User: The target is a PadR family transcriptional regulator from Lactobacillaceae.

Target sequence: MIQDISSQILKGILQGIMLLILDQQPEYGYGLGRKLNDYGLVAIPKGTIYPLLTTMEKRGLIEGRIQSSPAGPDRKYYFITAAGITAKNEFTNEWRQLENVVNKLLDKESKK

Starting minibinder: SNFKKRFLKLVKKPGGEELFDKMYDFAENLVEETDDDDIIYKRAFDFLNKHNDYFEDEEYLLAAYNILPEVIDMFQKIKKAQ

Folding the sequences together gives this model.
Amino acid sequence: MIQDISSQILKGILQGIMLLILDQQPEYGYGLGRKLNDYGLVAIPKGTIYPLLTTMEKRGLIEGRIQSSPAGPDRKYYFITAAGITAKNEFTNEWRQLENVVNKLLDKESKK
Amino acid sequence: SNFKKRFLKLVKKPGGEELFDKMYDFAENLVEETDDDDIIYKRAFDFLNKHNDYFEDEEYLLAAYNILPEVIDMFQKIKKAQ
């Protein structure tokens, strides 16, 4: 999806999306932003992504580890924790429930 | 620990020490104003991003930003001990 998603909808689901990405592999902050773009979530502000990563780390959902970079400043890589996997699974269940509600309503709309 | 020294290594132009001092005071005031981490870290990022011209690029800005949660954690611990 190349088009922007509503900031209100994205705000409610972005943590879950970031946990899904980090469950696949660790990422540093800039790399995570690029991955979001690759999945079609373009134009997410830096002021949304990076503070959320800090909050998620403080909540224990992810763990940051500093790694030296040969071409620039040190990078902070984020690793999903056991609590993060639990939160990811809870998000997935909630998303499936929401998806069912929306799909039922969309099915009614097509019968008009 | 040695936050100012680490910060100054990331700054590309004069005035980095004054910027650090402003950031340090900003963080202290912010922790005194609220306990909401979402607000704290959003405003902390916005403060540094407003001064993005002090940093060579986004990765330098992020490295500087990553110092700020450590400063905030220090102030939050001080507040909790009171």

How does this design sit on the target?

Expert: Its third and fourth helices form the interface. Binder Y41, F45, L62 and Y65 cover the target helix bearing Y50, P51 and T54, while binder D37, D38 and E59 form salt bridges with target K58, R59 and R75, respectively. All structures and binding outcomes here are computed predictions, not experimental measurements. Each step mutates the reference, meaning the best binder so far.

User: What does N52E+L62E do?

Expert: Binder N52 has no lasting target contact, and L62 rests against target Y50. The pair is predicted to impair binding, so the start remains the reference. E52 gains a salt bridge to target K46, and E62 hydrogen-bonds to target Y50 and the backbone of G29 and Y30. However, binder D38, Y41 and F45 each lose a contact, which may outweigh the gains.

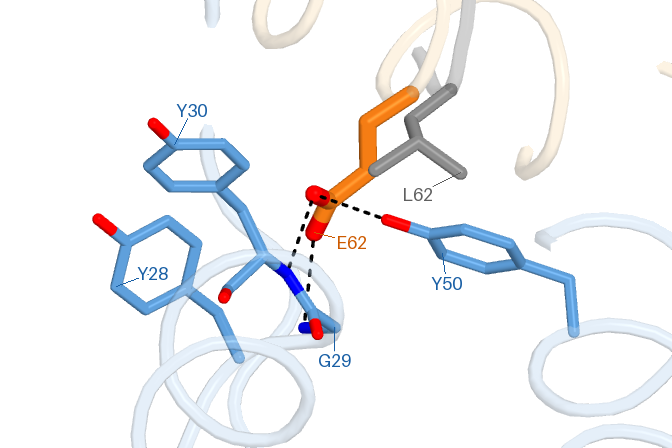
L62E is shown beside target Y28, G29, Y30 and Y50, with the old side chain gray, the new one orange and target residues blue. The close-ups each come from a single predicted structure, whose polar contacts are dashed; the text counts only contacts that most of the models share.

User: What about L10K+Y60W+Q76Y?

Expert: Binder L10, in the first helix, grazes target P73, Y60 lies against that proline, and Q76 hydrogen-bonds to target K58. This step is predicted to impair binding severely and is dropped. No reliable pose emerges, so contacts cannot identify the cause.

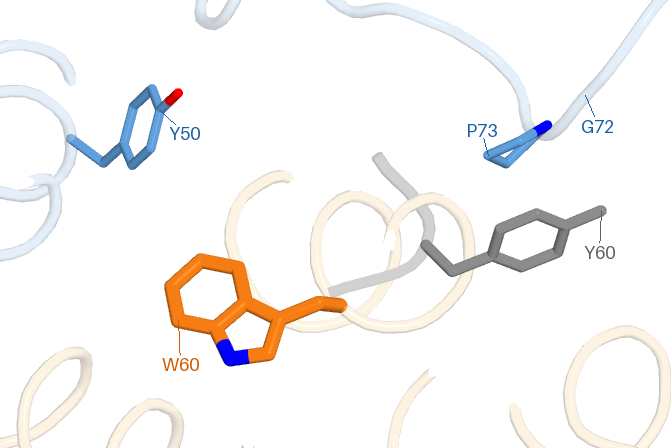
Y60W is overlaid on the reference pose near target Y50, G72 and P73.

User: And K5E+K42S?

Expert: Binder K5 makes no persistent contact, while K42 hydrogen-bonds to the backbone of target G47. These mutations are predicted to impair binding greatly, and the reference stands. The binder adopts a different pose, with S42 against target Y50. Removing both positive charges might favor that shift, but neither mutation is isolated.

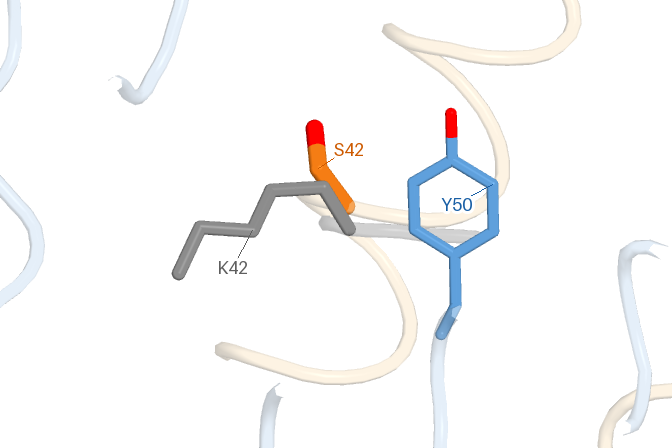
K42S appears beside target Y50, with the old binder superimposed on the new pose.

User: How does D37N+E58V+P69D fare?

Expert: Binder D37 pairs with target K58, E58 contacts target Y30 and Y50, and P69 rests on target T54. The combination is predicted to improve binding and becomes the reference. N37 keeps only glancing contacts, V58 lies against target Y30 and K46, and D69 bridges to target K58 and K76, despite the like charge of target E57 nearby. The new bridges may help, as may removing a proline from the fourth helix.

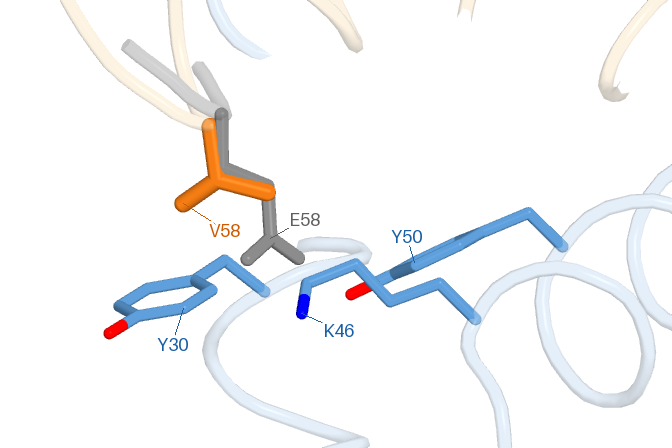
E58V is shown with target Y30, K46 and Y50.

User: What happens with N37D+K42L?

Expert: Binder N37 brushes target T55 and K58, and K42 now only skims target G47 and P51. The step is predicted to impair binding and is set aside. Both replacements remain just as peripheral, and binder D38 gains a salt bridge to target R59, so the contacts leave the decline unexplained.

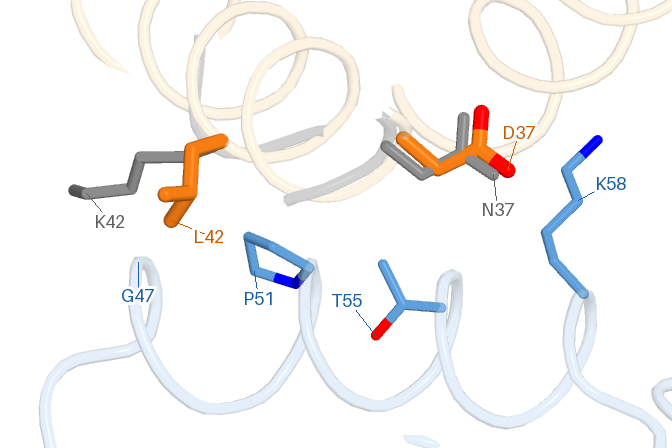
K42L and N37D are shown with target G47, P51, T55 and K58.

User: And D46N+D69I?

Expert: Binder D46 has no stable target partner, while D69 bridges to target K58 and K76. Predicted binding is essentially unchanged, so the reference stays. I69 settles against target T54, and binder D38 and Y41 pick up target T55. The salt bridges from position 69 therefore seem replaceable.

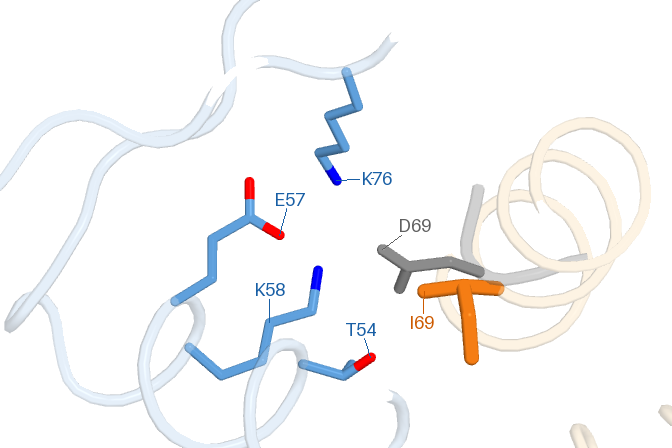
D69I is shown among target T54, E57, K58 and K76.

User: What comes of K42F+Y60W+D73Q?

Expert: Binder K42 lightly touches target G47 and P51, Y60 sits on target P73, and D73 grazes target K58. Together the mutations are predicted to impair binding, and none is kept. W60 extends to target G72, while F42 and Q73 stay marginal. The contacts offer no clear cause.

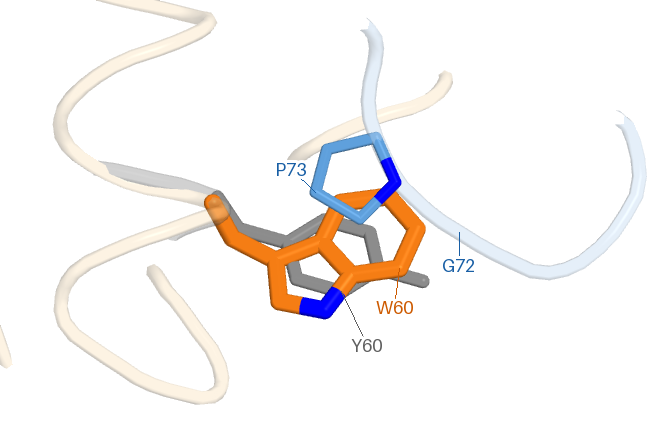
Y60W is shown next to target G72 and P73.

User: How about F45Y+N66D?

Expert: Binder F45 covers target K46, G47, Y50 and P51, and N66 leans on target K76. This pair is predicted to impair binding and is discarded. Both replacements keep the same partners. Partly burying a new hydroxyl or charge without gaining a polar bond could be the cost.

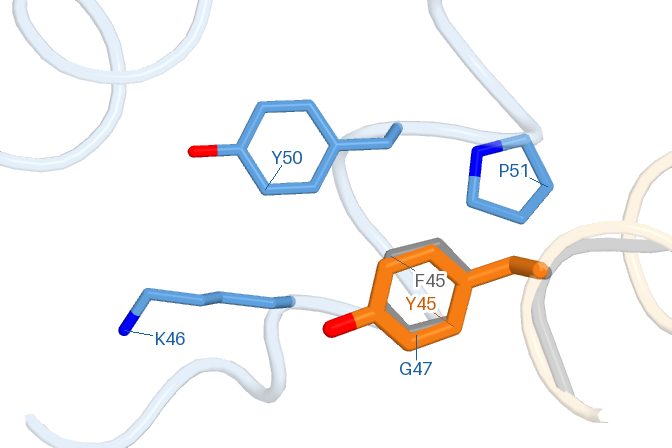
F45Y is shown against target K46, G47, Y50 and P51.

User: What does K42S+E59Q+Y65S do?

Expert: Binder K42 skims target G47 and P51, while E59 contacts target Y30 and pairs with R75. Binder Y65 lies against target Y50 and hydrogen-bonds to T54. The step is predicted to impair binding sharply, leaving the reference in place. The variant cannot be positioned with confidence, plausibly because an aromatic anchor and a salt bridge disappear together.

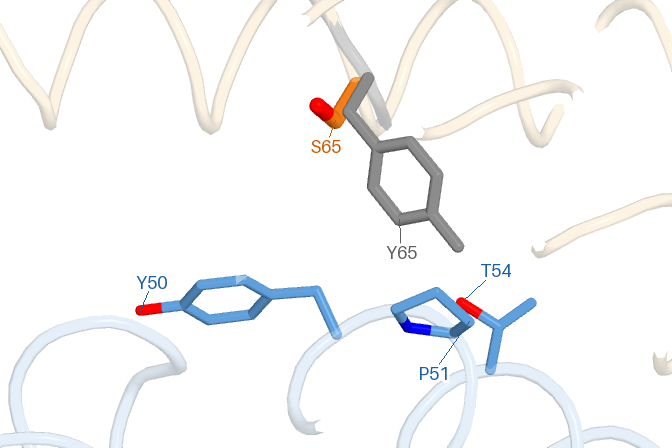
Y65S is overlaid on the reference pose beside target Y50, P51 and T54.

User: And Y41I+D69E?

Expert: Binder Y41 spans target P51, T54 and K58, and D69 pairs with target K58 and K76. These mutations are predicted to impair binding and are not retained. I41 touches target T55 in place of K58, and E69 trades the bridge to target K58 for a hydrogen bond to T54. Binder Y65 also loses target Y50, suggesting that the aromatic packing is disturbed.

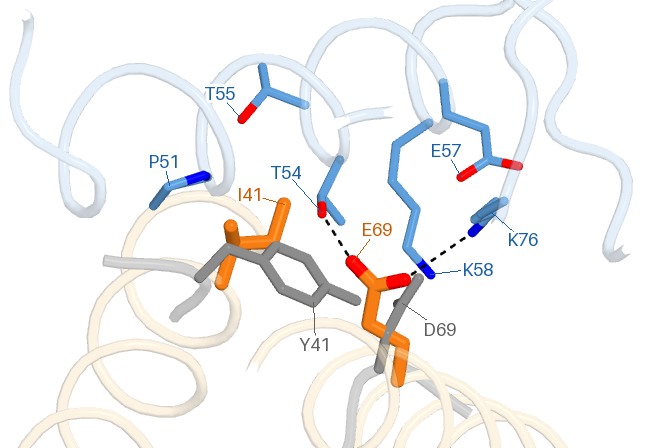
Y41I and D69E are shown with target P51, T54, T55, E57, K58 and K76.

User: What about F45Y+L62Y?

Expert: Binder F45 lies over the patch around target G47, and both it and L62 touch target Y50. The pair is predicted to impair binding greatly, so the reference holds. The old contacts persist, and Y62 adds a hydrogen bond to target Y78. That does not explain the loss, though crowding around target Y50 is a possibility.

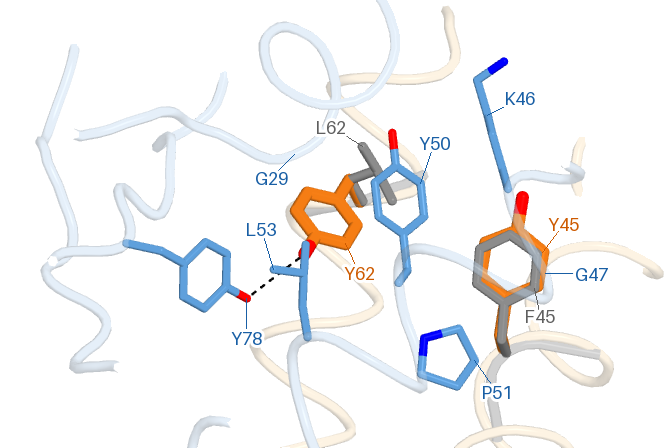
F45Y and L62Y are shown with target residues including G29, G47, Y50 and Y78.

User: How does N37D+L62E fare?

Expert: Binder N37 only brushes target T55 and K58, and L62 rests on target Y50. This step is predicted to improve binding and gives the new reference. D37 restores its salt bridge to target K58, which binder D69 releases. E62 hydrogen-bonds to target Y50 and the backbone of G29 and Y30, at the start of a helix, where free amide groups probably suit a carboxylate. Each mutation also appears in an earlier unfavorable pair, so the partner mutations or the surrounding sequence seem to matter.

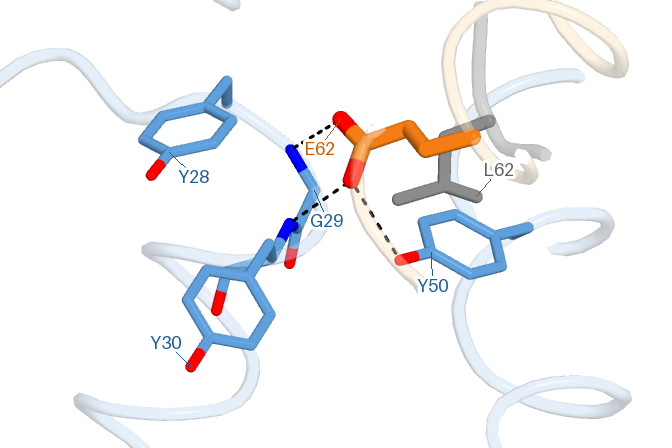
L62E is shown near target Y28, G29, Y30 and Y50.

User: What happens with Y41M+Y65W+N66E?

Expert: Binder Y41 covers target P51, T54 and K58, Y65 engages target Y50 and T54, and N66 touches target K76. The trio is predicted to impair binding severely and is dropped. There is no dependable pose to inspect, but replacing both tyrosines may spoil the fit against the target helix.

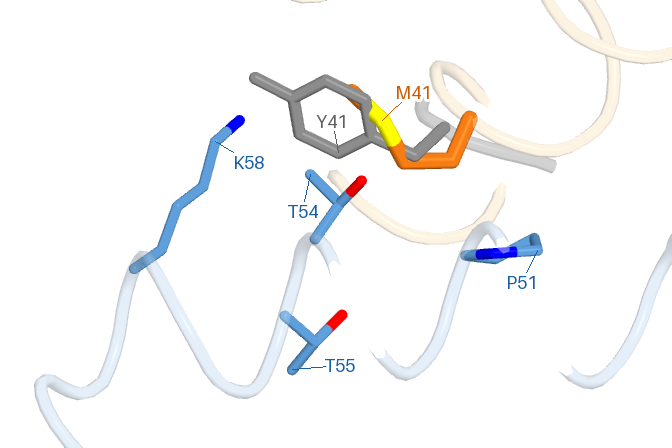
Y41M is shown with target P51, T54, T55 and K58.

User: And V58E+D69A?

Expert: Binder V58 touches target Y30 and K46, while D69 pairs with target K76 close to target E57. The mutations are predicted to improve binding, and both enter the reference. E58 keeps the valine's partners and hydrogen-bonds to target Y50, taking over from binder E62. A69 just grazes target T54. Alanine suits a helix and removes the charge repulsion, which may contribute, although the two effects are not separated.

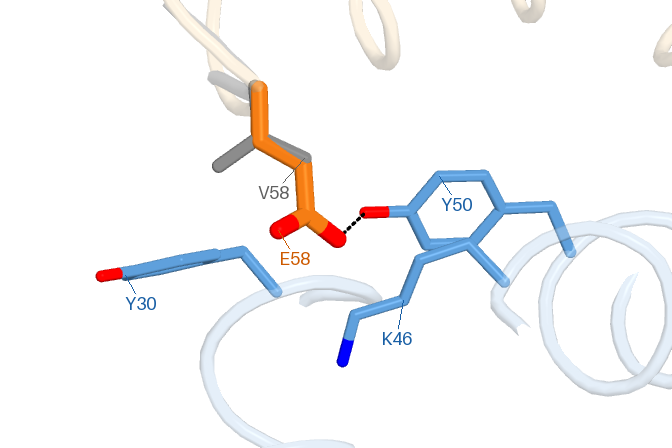
V58E is shown beside target Y30, K46 and Y50.

User: What does E62M+N66E+A69V do?

Expert: Binder E62 holds the backbone of target G29 and Y30, N66 meets target K76, and A69 skims target T54. The combination is predicted to impair binding and is left out. E66 bonds with target K76 and Y78, and V69 rests on target T54, but M62 retains only target Y50. Losing the backbone hydrogen bonds probably outweighs the additions.

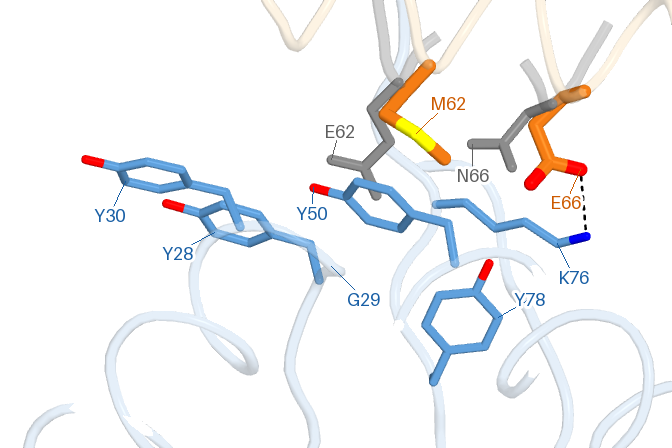
E62M and N66E are shown with target Y28, G29, Y30, Y50, K76 and Y78.

User: How about D37I+N66F?

Expert: Binder D37 forms a salt bridge with target K58, and N66 lies against target K76. This pair is predicted to impair binding, so the reference is unchanged. I37 contacts target T55 and K58, and F66 covers target K76 and Y78. The extra nonpolar contact may not repay the lost bridge, even though binder D38 and D73 gain bridges of their own.

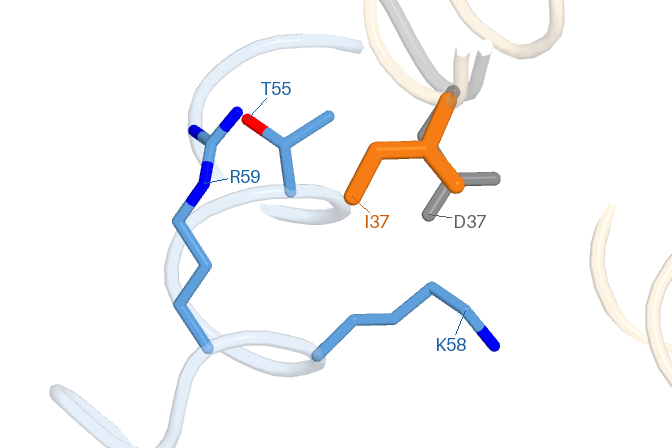
D37I is shown near target T55, K58 and R59.

User: Which design is best overall, and what does this target want?

Expert: The best is the reference produced by V58E+D69A. Since positions 37 and 58 return to their original residues, it differs from the start only by L62E+P69A, which together are predicted to improve binding greatly, with a confidently modelled interface.

Final sequence: SNFKKRFLKLVKKPGGEELFDKMYDFAENLVEETDDDDIIYKRAFDFLNKHNDYFEDEEYLEAAYNILAEVIDMFQKIKKAQ

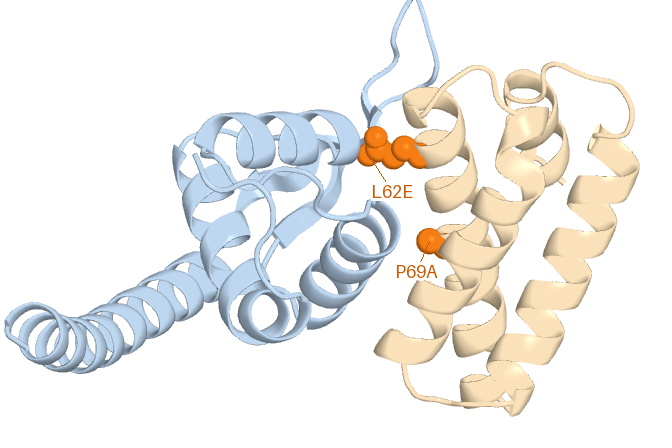
The whole final complex is shown with the target pale blue, the binder pale orange and side chains that differ from the start as orange spheres.

The predictions favor an aromatic center of binder Y41, F45 and Y65 over the target helix from K46 to K58. Around it they favor acidic side chains with specific partners: binder D37 for target K58, E58 for target Y50, E59 for target R75, and E62 for the backbone of target G29 and Y30. Binder K42, Y60, N66 and Q76 complete the rim, and a small alanine appears sufficient at position 69.

They disfavor combinations that replace the central aromatics, even with similar rings, or that alter binder K42, Y60 or N66. Because the mutations come in groups, these preferences remain inferences, and added contacts alone are a poor guide to predicted binding.